Q: The target is a bacterial squalene cyclase C-terminal domain-containing protein, possibly just one domain of it, and the design is a 67-residue minibinder.

Target: MFKWIGLKRCLSLILTLWLGGCSASLPPPPLDTAQQLLDRACHYLWSKQSDDGGWHSETHGLLRSGQALTPFVLHALVEATPQLNEQQRDQVERALDFIRSSVNSDGVVGLGDPDVAEYPNYASAFAVRCLVAAGRQQDRDLIELICRYLQSQQFSDDRGFGRDHPVHGAWGFGGPLPRGGSPGHVDISYTRHVLEALRDADAIDEKIAGRSQLFLNRMQREGGFYFSPVVGAANKGNTAEDDEGIIYLPYATATSEGLLALLASGVQLADRRVLGALAWLESHPDLDHPGGIPSDHPEQWGKVLFYYHLAIRGEVAIASSNSDHLLEPLAILLADRQRVDGSFVNPHGTLMKEDDPILATTLAITALDAALCR

Starting design: MITDKEIRIFAFYVLSFGDFFFDEEFDKIVKYLKDEGIDVSAEELKEIVKDKNKTSKDLFDFLKKHA

In silico complex, binder last:
């Protein structure tokens, strides 16, 4: 059973009155409250648990094993469900059993289907977060095994990536590396999620923190962040050019990831790097479109990232104790997007898998839950 | 010589992140595979990567067929 955490943060209920009469003179119907949107979305997600205890994408083959999707959904659902009923408590136990069975002998989650690598470092990080939050005595050795795997995944001298290498201190996709000395895919989102999992498990030592901060310092520009030093196309913001080549400029989702990663690495809220990222985000406050992403980008990243952007803005608001401003804008943005079954889906979101309703709805409840916390 | 295990790892990365590849990355991948004895085109790789229902098994099987 998950501990009750963060759920005493109270909600404001917006009440409106419907008056009869001519439709041209009536006020528009009141928007659903953020709480109503959240409750229906959570109901959708609880109803989508498979017989095996996991959540599985019916949209994307890369999410079919459920080994990343399951702990991702479970963590968000329990955070958003202040009191679990008896059925939900049974569903949580089945999901935890699914997660436990997903861990291989090396401590890796996401490789249980031999034909699908379901984002091993995300899956392992999300699994740690669920198992730590559940607090079951039986899981101590399993949490330690996964954490040892995640610690071994940090790019460092031991892996042939010294301090001068752009990926030093970061995390990537996970599992074995490609041959030929390639670090594979490496970005601040993987880095942030692994750092948060290790922090929750009290598994960040001074070496891990120091290497992480070296990486994050290199990724920060004028307070904001770009996304990857080695995967150019994953940087979704604007570019500039100087004598040394392309400069990737900050944008809102990458800046939010960098801010959360700094905090997870042990940097304090009052640190100039964190204050710089917060100031950058405050100067780019649009929730509908992530600031710094060109509106005319050929891939339409601003539309692709819609739910991810809302979710990570909510996480930043919680981490900075500044969530009061999100409630009404989120309710406005989401009210007309919720489907009759309570789910959300991003029809433009294929490149980031937000066209999967399980994934998009999980991101939406993360944003709504954050906004409902004061 | 590239092993089956190494082809599987390669397929995990290409399928998971191929949406981020520029045309130049696909050209480098085609050259790399050809040097390892696997003769495929960039268009064939893109077709597999862009199919959201496919998994790394589909790419692995395709690469093995052309090995």

How does the binder sit?

A: Its first helix lies across target loops, with Tyr13, Ser16 and Phe17 against the target's Phe173. The binder's Phe20 reaches the target's Trp301, its Glu6 and Glu36 pair with the target's Arg179, and its residues 52 to 57 meet loops around the target's Gly61 and Asp115. All structures and outcomes here are computed predictions, not laboratory measurements.

Q: What do the binder replacements Lys52→Pro and Ser56→Thr do?

A: Lys52 touches the target's Thr59 and His60, bonds to Gly61 and pairs with Asp355, while Ser56 shares a backbone hydrogen bond with target Asp115. Predicted binding is improved, and this mutant becomes the baseline. Pro52 gives up the salt bridge, Thr56 gains contact with target Val116 and Ala117 and bonds to the latter's backbone, and the binder shifts. Threonine's extra methyl may help seat it, though neither replacement is isolated.

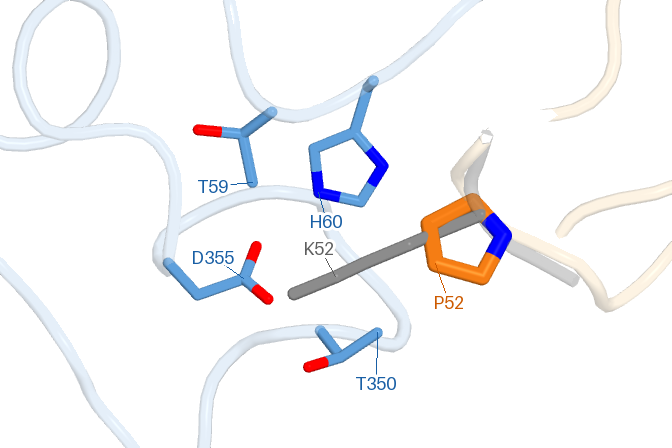
Lys52→Pro, with the old side chain gray, the new one orange, and target Thr59, His60, Thr350 and Asp355 blue. In every panel, a dashed line is a polar contact in that particular model; a bond that most other predictions lack is treated as absent in the text.

Q: And Ile9→Asp, in the first helix?

A: Ile9 rests against target Pro176, Leu177 and Pro178. The mutant comes out ahead in the prediction and is the new baseline. Asp9 still touches both prolines, and the binder's Ile2 and Phe10 now reach target Arg179. Aspartate forms no salt bridge, so its smaller bulk may be what suits this loop.

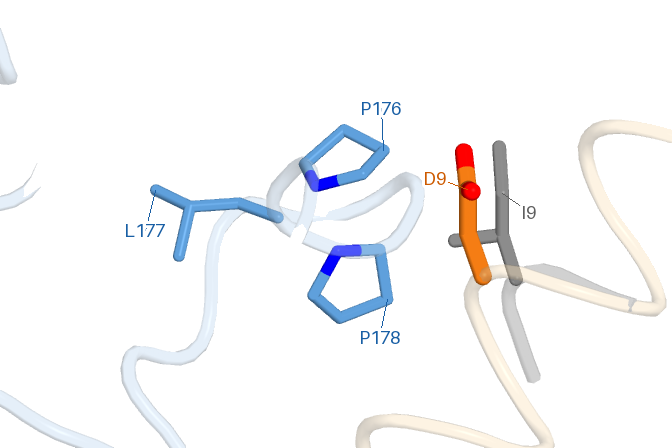
Ile9→Asp beside target Pro176, Leu177 and Pro178.

Q: What about Phe20→Tyr with Pro52→Ser?

A: Both are in loops: Phe20 sits among target His185, Phe227, Ala234 and Trp301, and Pro52 bonds to target Gly61. Predicted binding is reduced, so the baseline stays. Tyr20 adds a hydrogen bond to target Lys236, and Ser52 touches target His60. Burying a hydroxyl or losing proline's rigidity could outweigh these gains.

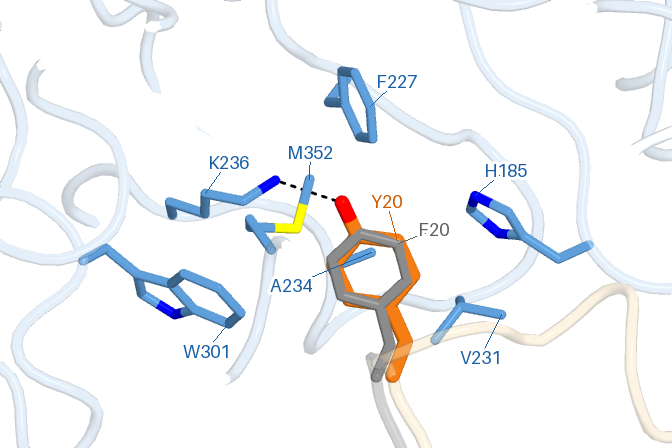
Phe20→Tyr among target His185, Phe227, Lys236 and Trp301.

Q: How do Ile2→Tyr and Phe10→Trp fare?

A: Ile2, near the chain's start, touches target Arg179, and Phe10, in the first helix, touches both that arginine and Pro178. The pair comes out behind in the prediction and is dropped. Trp10 keeps the same partners, but Tyr2 only grazes the arginine. Larger rings may fit poorly here, though either could be responsible.

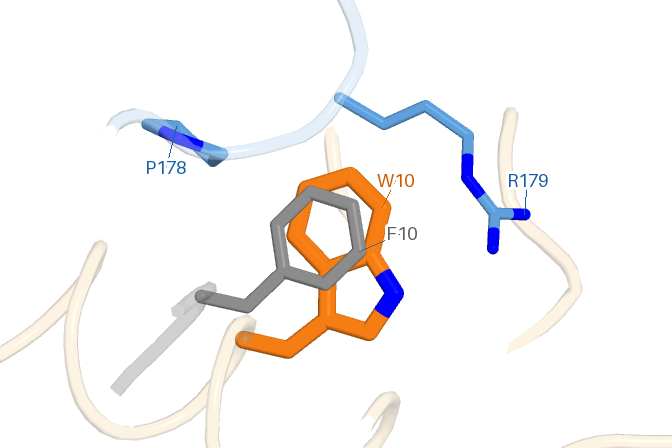
Phe10→Trp beside target Pro178 and Arg179.

Q: What happens with the loop replacements Asn53→Ile and Thr55→Arg?

A: Asn53 skims target Gly61 and Arg64, while Thr55 nestles against target Gly61 and Val116 and bonds to Asp115's backbone. Predicted binding is greatly reduced, and neither is kept. Ile53 meets Gly61, but Arg55 loses threonine's contacts and merely brushes target Leu62. A long, charged side chain probably suits that niche badly, although Ile53 may contribute.

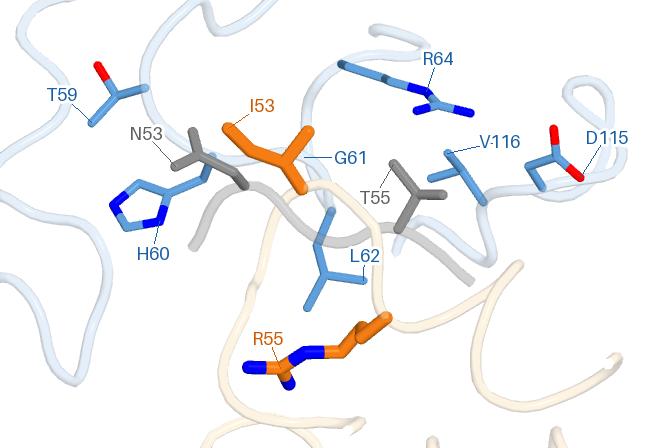
Thr55→Arg and Asn53→Ile near target Gly61, Leu62, Arg64, Asp115 and Val116.

Q: And Glu6→Asp with Asp9→Ala?

A: In the first helix, Glu6 pairs with target Arg179, and Asp9 touches target Pro176 and Pro178. Predicted binding is essentially unchanged, and the baseline stands. Asp6 preserves the salt bridge and Ala9 still meets Pro178, suggesting that position 9 need not be charged.

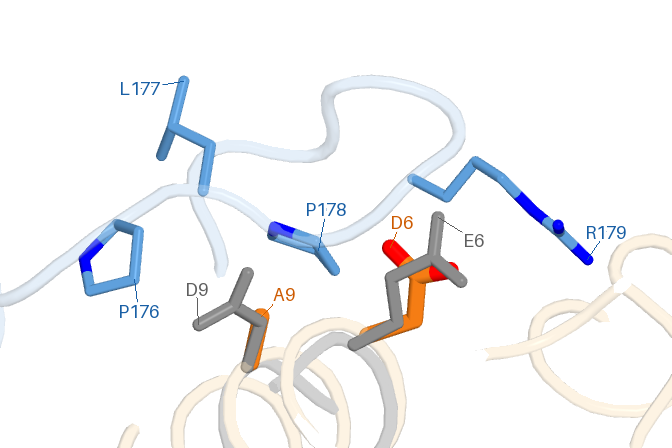
Asp9→Ala and Glu6→Asp along target Pro176 through Arg179.

Q: What if Asp9→Ala comes with Asp19→Asn?

A: Asp9 has its proline contacts, while loop residue Asp19 lies against target Leu351 and Met352 and forms a salt bridge with Lys353. This mutant falls far behind in the prediction and is set aside. Asn19 retains only Leu351, Ala9 only Pro176, and the binder's Ile2 and Phe10 lose target Arg179. Since Ala9 is tolerated alongside Asp6, suspicion falls on Asn19 or the combination.

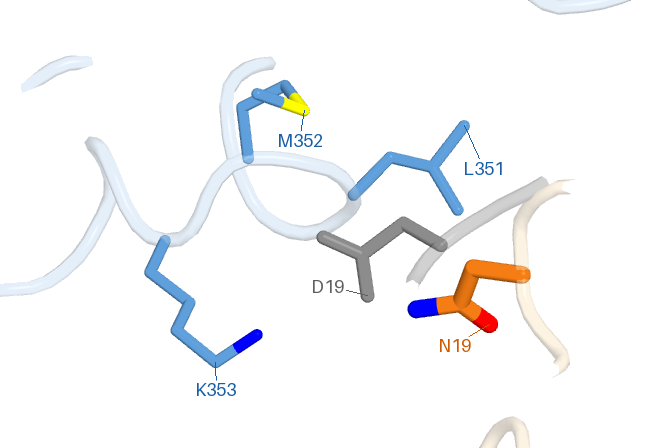
Asp19→Asn beside target Leu351, Met352 and Lys353.

Q: What does Asp19→Gly do alone?

A: It removes that same side chain from target Leu351, Met352 and Lys353. The prediction is about level with the baseline, which stays. Gly19 makes only glancing contact with target Trp301, Leu351 and Met352. The salt bridge therefore looks dispensable, and its loss alone cannot explain the previous mutant's large drop.

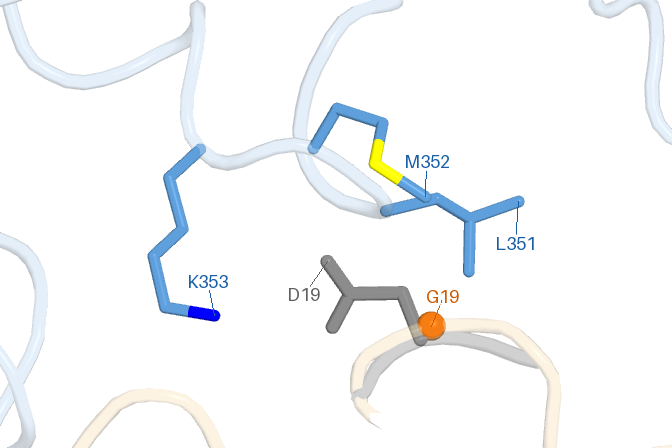
Asp19→Gly beside target Leu351, Met352 and Lys353.

Q: How about Tyr32→Leu, in the second helix?

A: Tyr32 lies along target Pro178, Gly180 and Ser182, hydrogen bonding to that loop's backbone at Arg179, Gly181 and Ser182. With leucine, predicted binding is reduced, so tyrosine remains. Leu32 reaches only Gly180, so the cost could come from losing the ring or the hydrogen bonds.

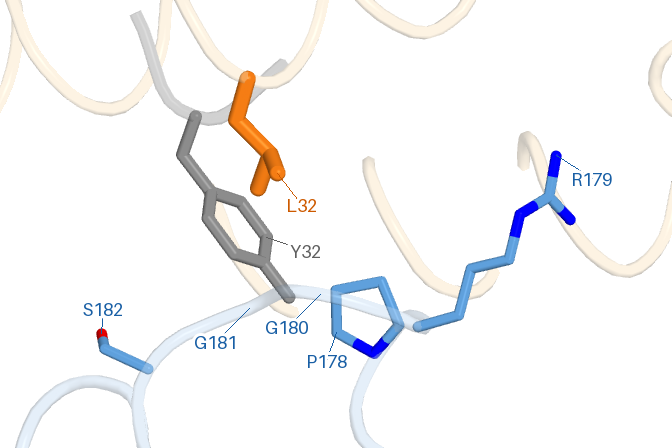
Tyr32→Leu against target Pro178 through Ser182.

Q: And Tyr32→Phe?

A: This takes just the hydroxyl from the tyrosine lying along that loop. Predicted binding is about the same, and the baseline keeps Tyr32. Phe32 still covers target Pro178, Gly180 and Ser182 without the hydrogen bonds. Taken with leucine, this suggests that the flat ring matters most, as suits the exposed backbone of a glycine-rich loop.

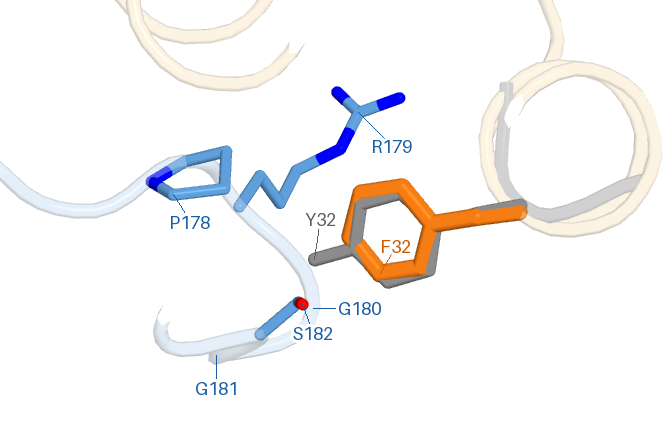
Tyr32→Phe against target Pro178 through Ser182.

Q: What comes of Thr56→Val, in the fourth helix?

A: Thr56 touches target Val116 and Ala117 and bonds to the backbones of Asp115 and Ala117. Predicted binding is sharply reduced, and threonine stays. Val56 keeps the packing and the Asp115 bond but loses the bond to Ala117, and the binder's Phe12 and Leu15 shed contacts too. Valine has nearly threonine's shape, which points to the missing hydroxyl.

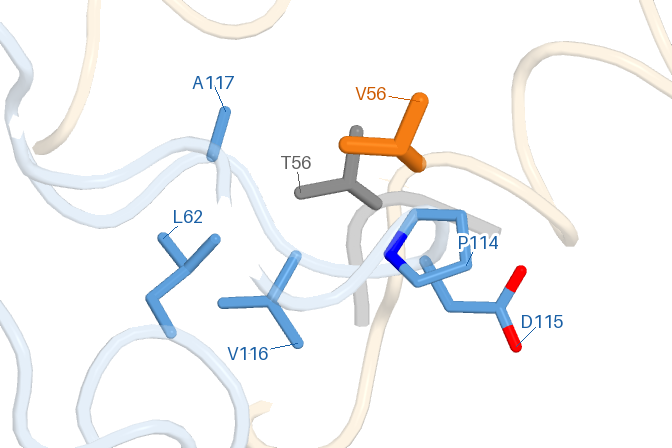
Thr56→Val near target Asp115, Val116 and Ala117.

Q: What about Phe12→Asn with Glu36→Asn?

A: Phe12, in the first helix, spans target Leu111, Ala117, Phe173, Gly175 and Pro176; Glu36, in the second, pairs with target Arg179. The mutant comes out roughly even in the prediction and is not adopted. Asn12 touches only Phe173, while Asn36 hydrogen bonds to the arginine. The contacts do not explain why losing so much packing costs so little.

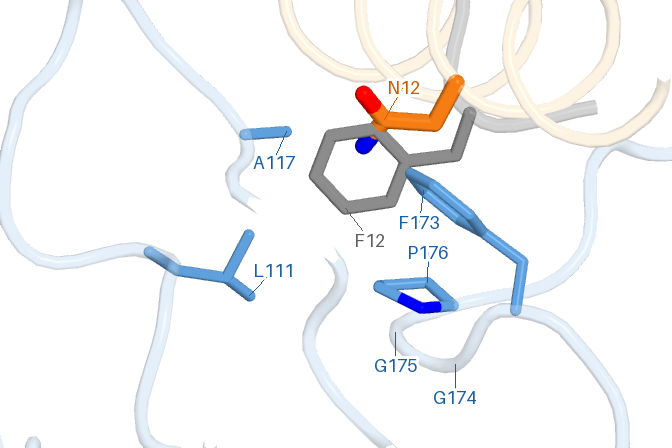
Phe12→Asn among target Leu111, Ala117, Phe173 and Pro176.

Q: And Phe20→Pro with Glu36→Arg?

A: Phe20 contacts target His185, Phe227, Ala234 and Trp301, and Glu36 holds target Arg179. Predicted binding is effectively unchanged, leaving the baseline in place. Pro20 meets target Trp301 and Met352, while Arg36 finds no lasting partner. The binder's Phe22 picks up target Val231 and Ala234, which may compensate.

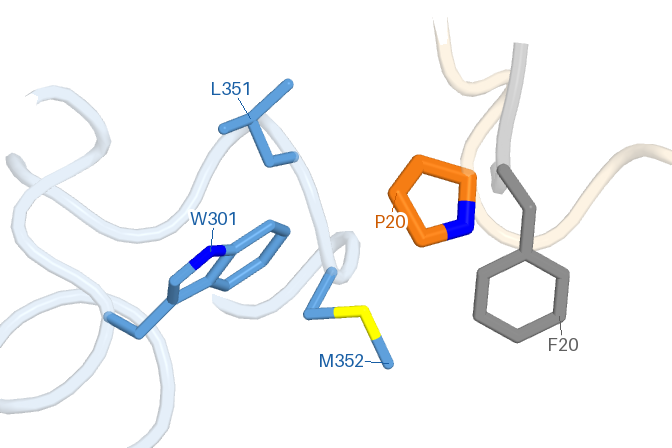
Phe20→Pro, with the old binder overlaid on the new pose, near target Trp301, Leu351 and Met352.

Q: What does Glu25→Lys do?

A: Glu25, in the second helix, leans on target Val231. The charge reversal comes out behind in the prediction and is discarded. Lys25 keeps that contact and adds a hydrogen bond to target Val230's backbone, so the local contacts offer no clear reason.

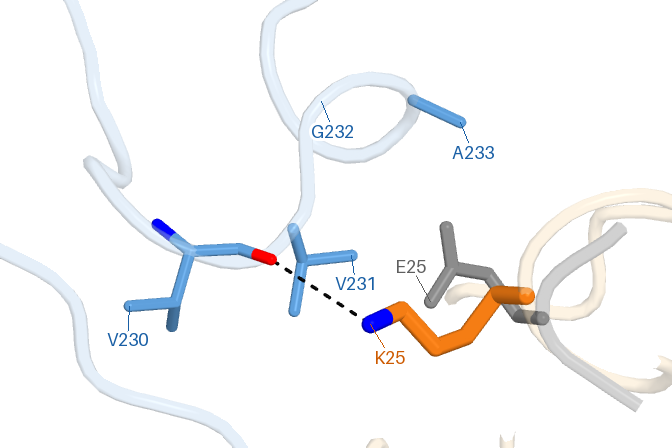
Glu25→Lys beside target Val230 through Ala233.

Q: And Ser16→Gln, in the first helix?

A: Ser16 touches target Phe173 and bonds to His185's backbone. Predicted binding is reduced, so serine is retained. Gln16 keeps both interactions, but the binder's Ile2, Asp9 and Phe10 lose contacts while its Phe12 and Asp19 gain some. The longer side chain may nudge the helix out of place.

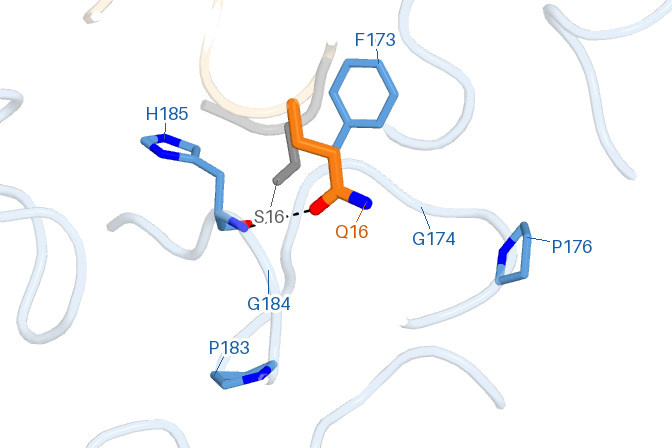
Ser16→Gln near target Phe173, Gly184 and His185.

Q: Which design is best overall?

A: The one carrying Ile9→Asp, Lys52→Pro and Ser56→Thr. Its predicted binding is greatly improved over the start, and its interface is modelled with confidence.

Final design: MITDKEIRDFAFYVLSFGDFFFDEEFDKIVKYLKDEGIDVSAEELKEIVKDPNKTTKDLFDFLKKHA

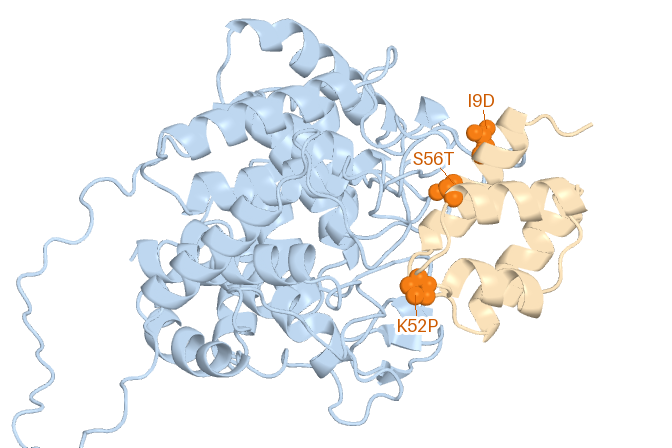
The final complex, with the target pale blue, the binder pale orange and the changed side chains as orange spheres.

Q: What does this target want from a binder?

A: The predictions favor a close fit to its loops. On the binder, that means threonine at 56, with a hydroxyl for the backbone of target Ala117, probably threonine at 55, and an aromatic ring at 32. They also favor small residues at 9 and 16 and glutamate over lysine at 25. Proline at 52 belongs to the best design, though its own share is unclear.

They disfavor valine at 56, leucine at 32 and glutamine at 16, along with the pairs Ile53 and Arg55, Ala9 and Asn19, Tyr2 and Trp10, and Tyr20 and Ser52. The binder's Phe12, Asp19, Phe20 and Glu36 look well engaged, yet each is replaced in some mutant at little predicted cost, so contacts alone are an uncertain guide to what this target needs.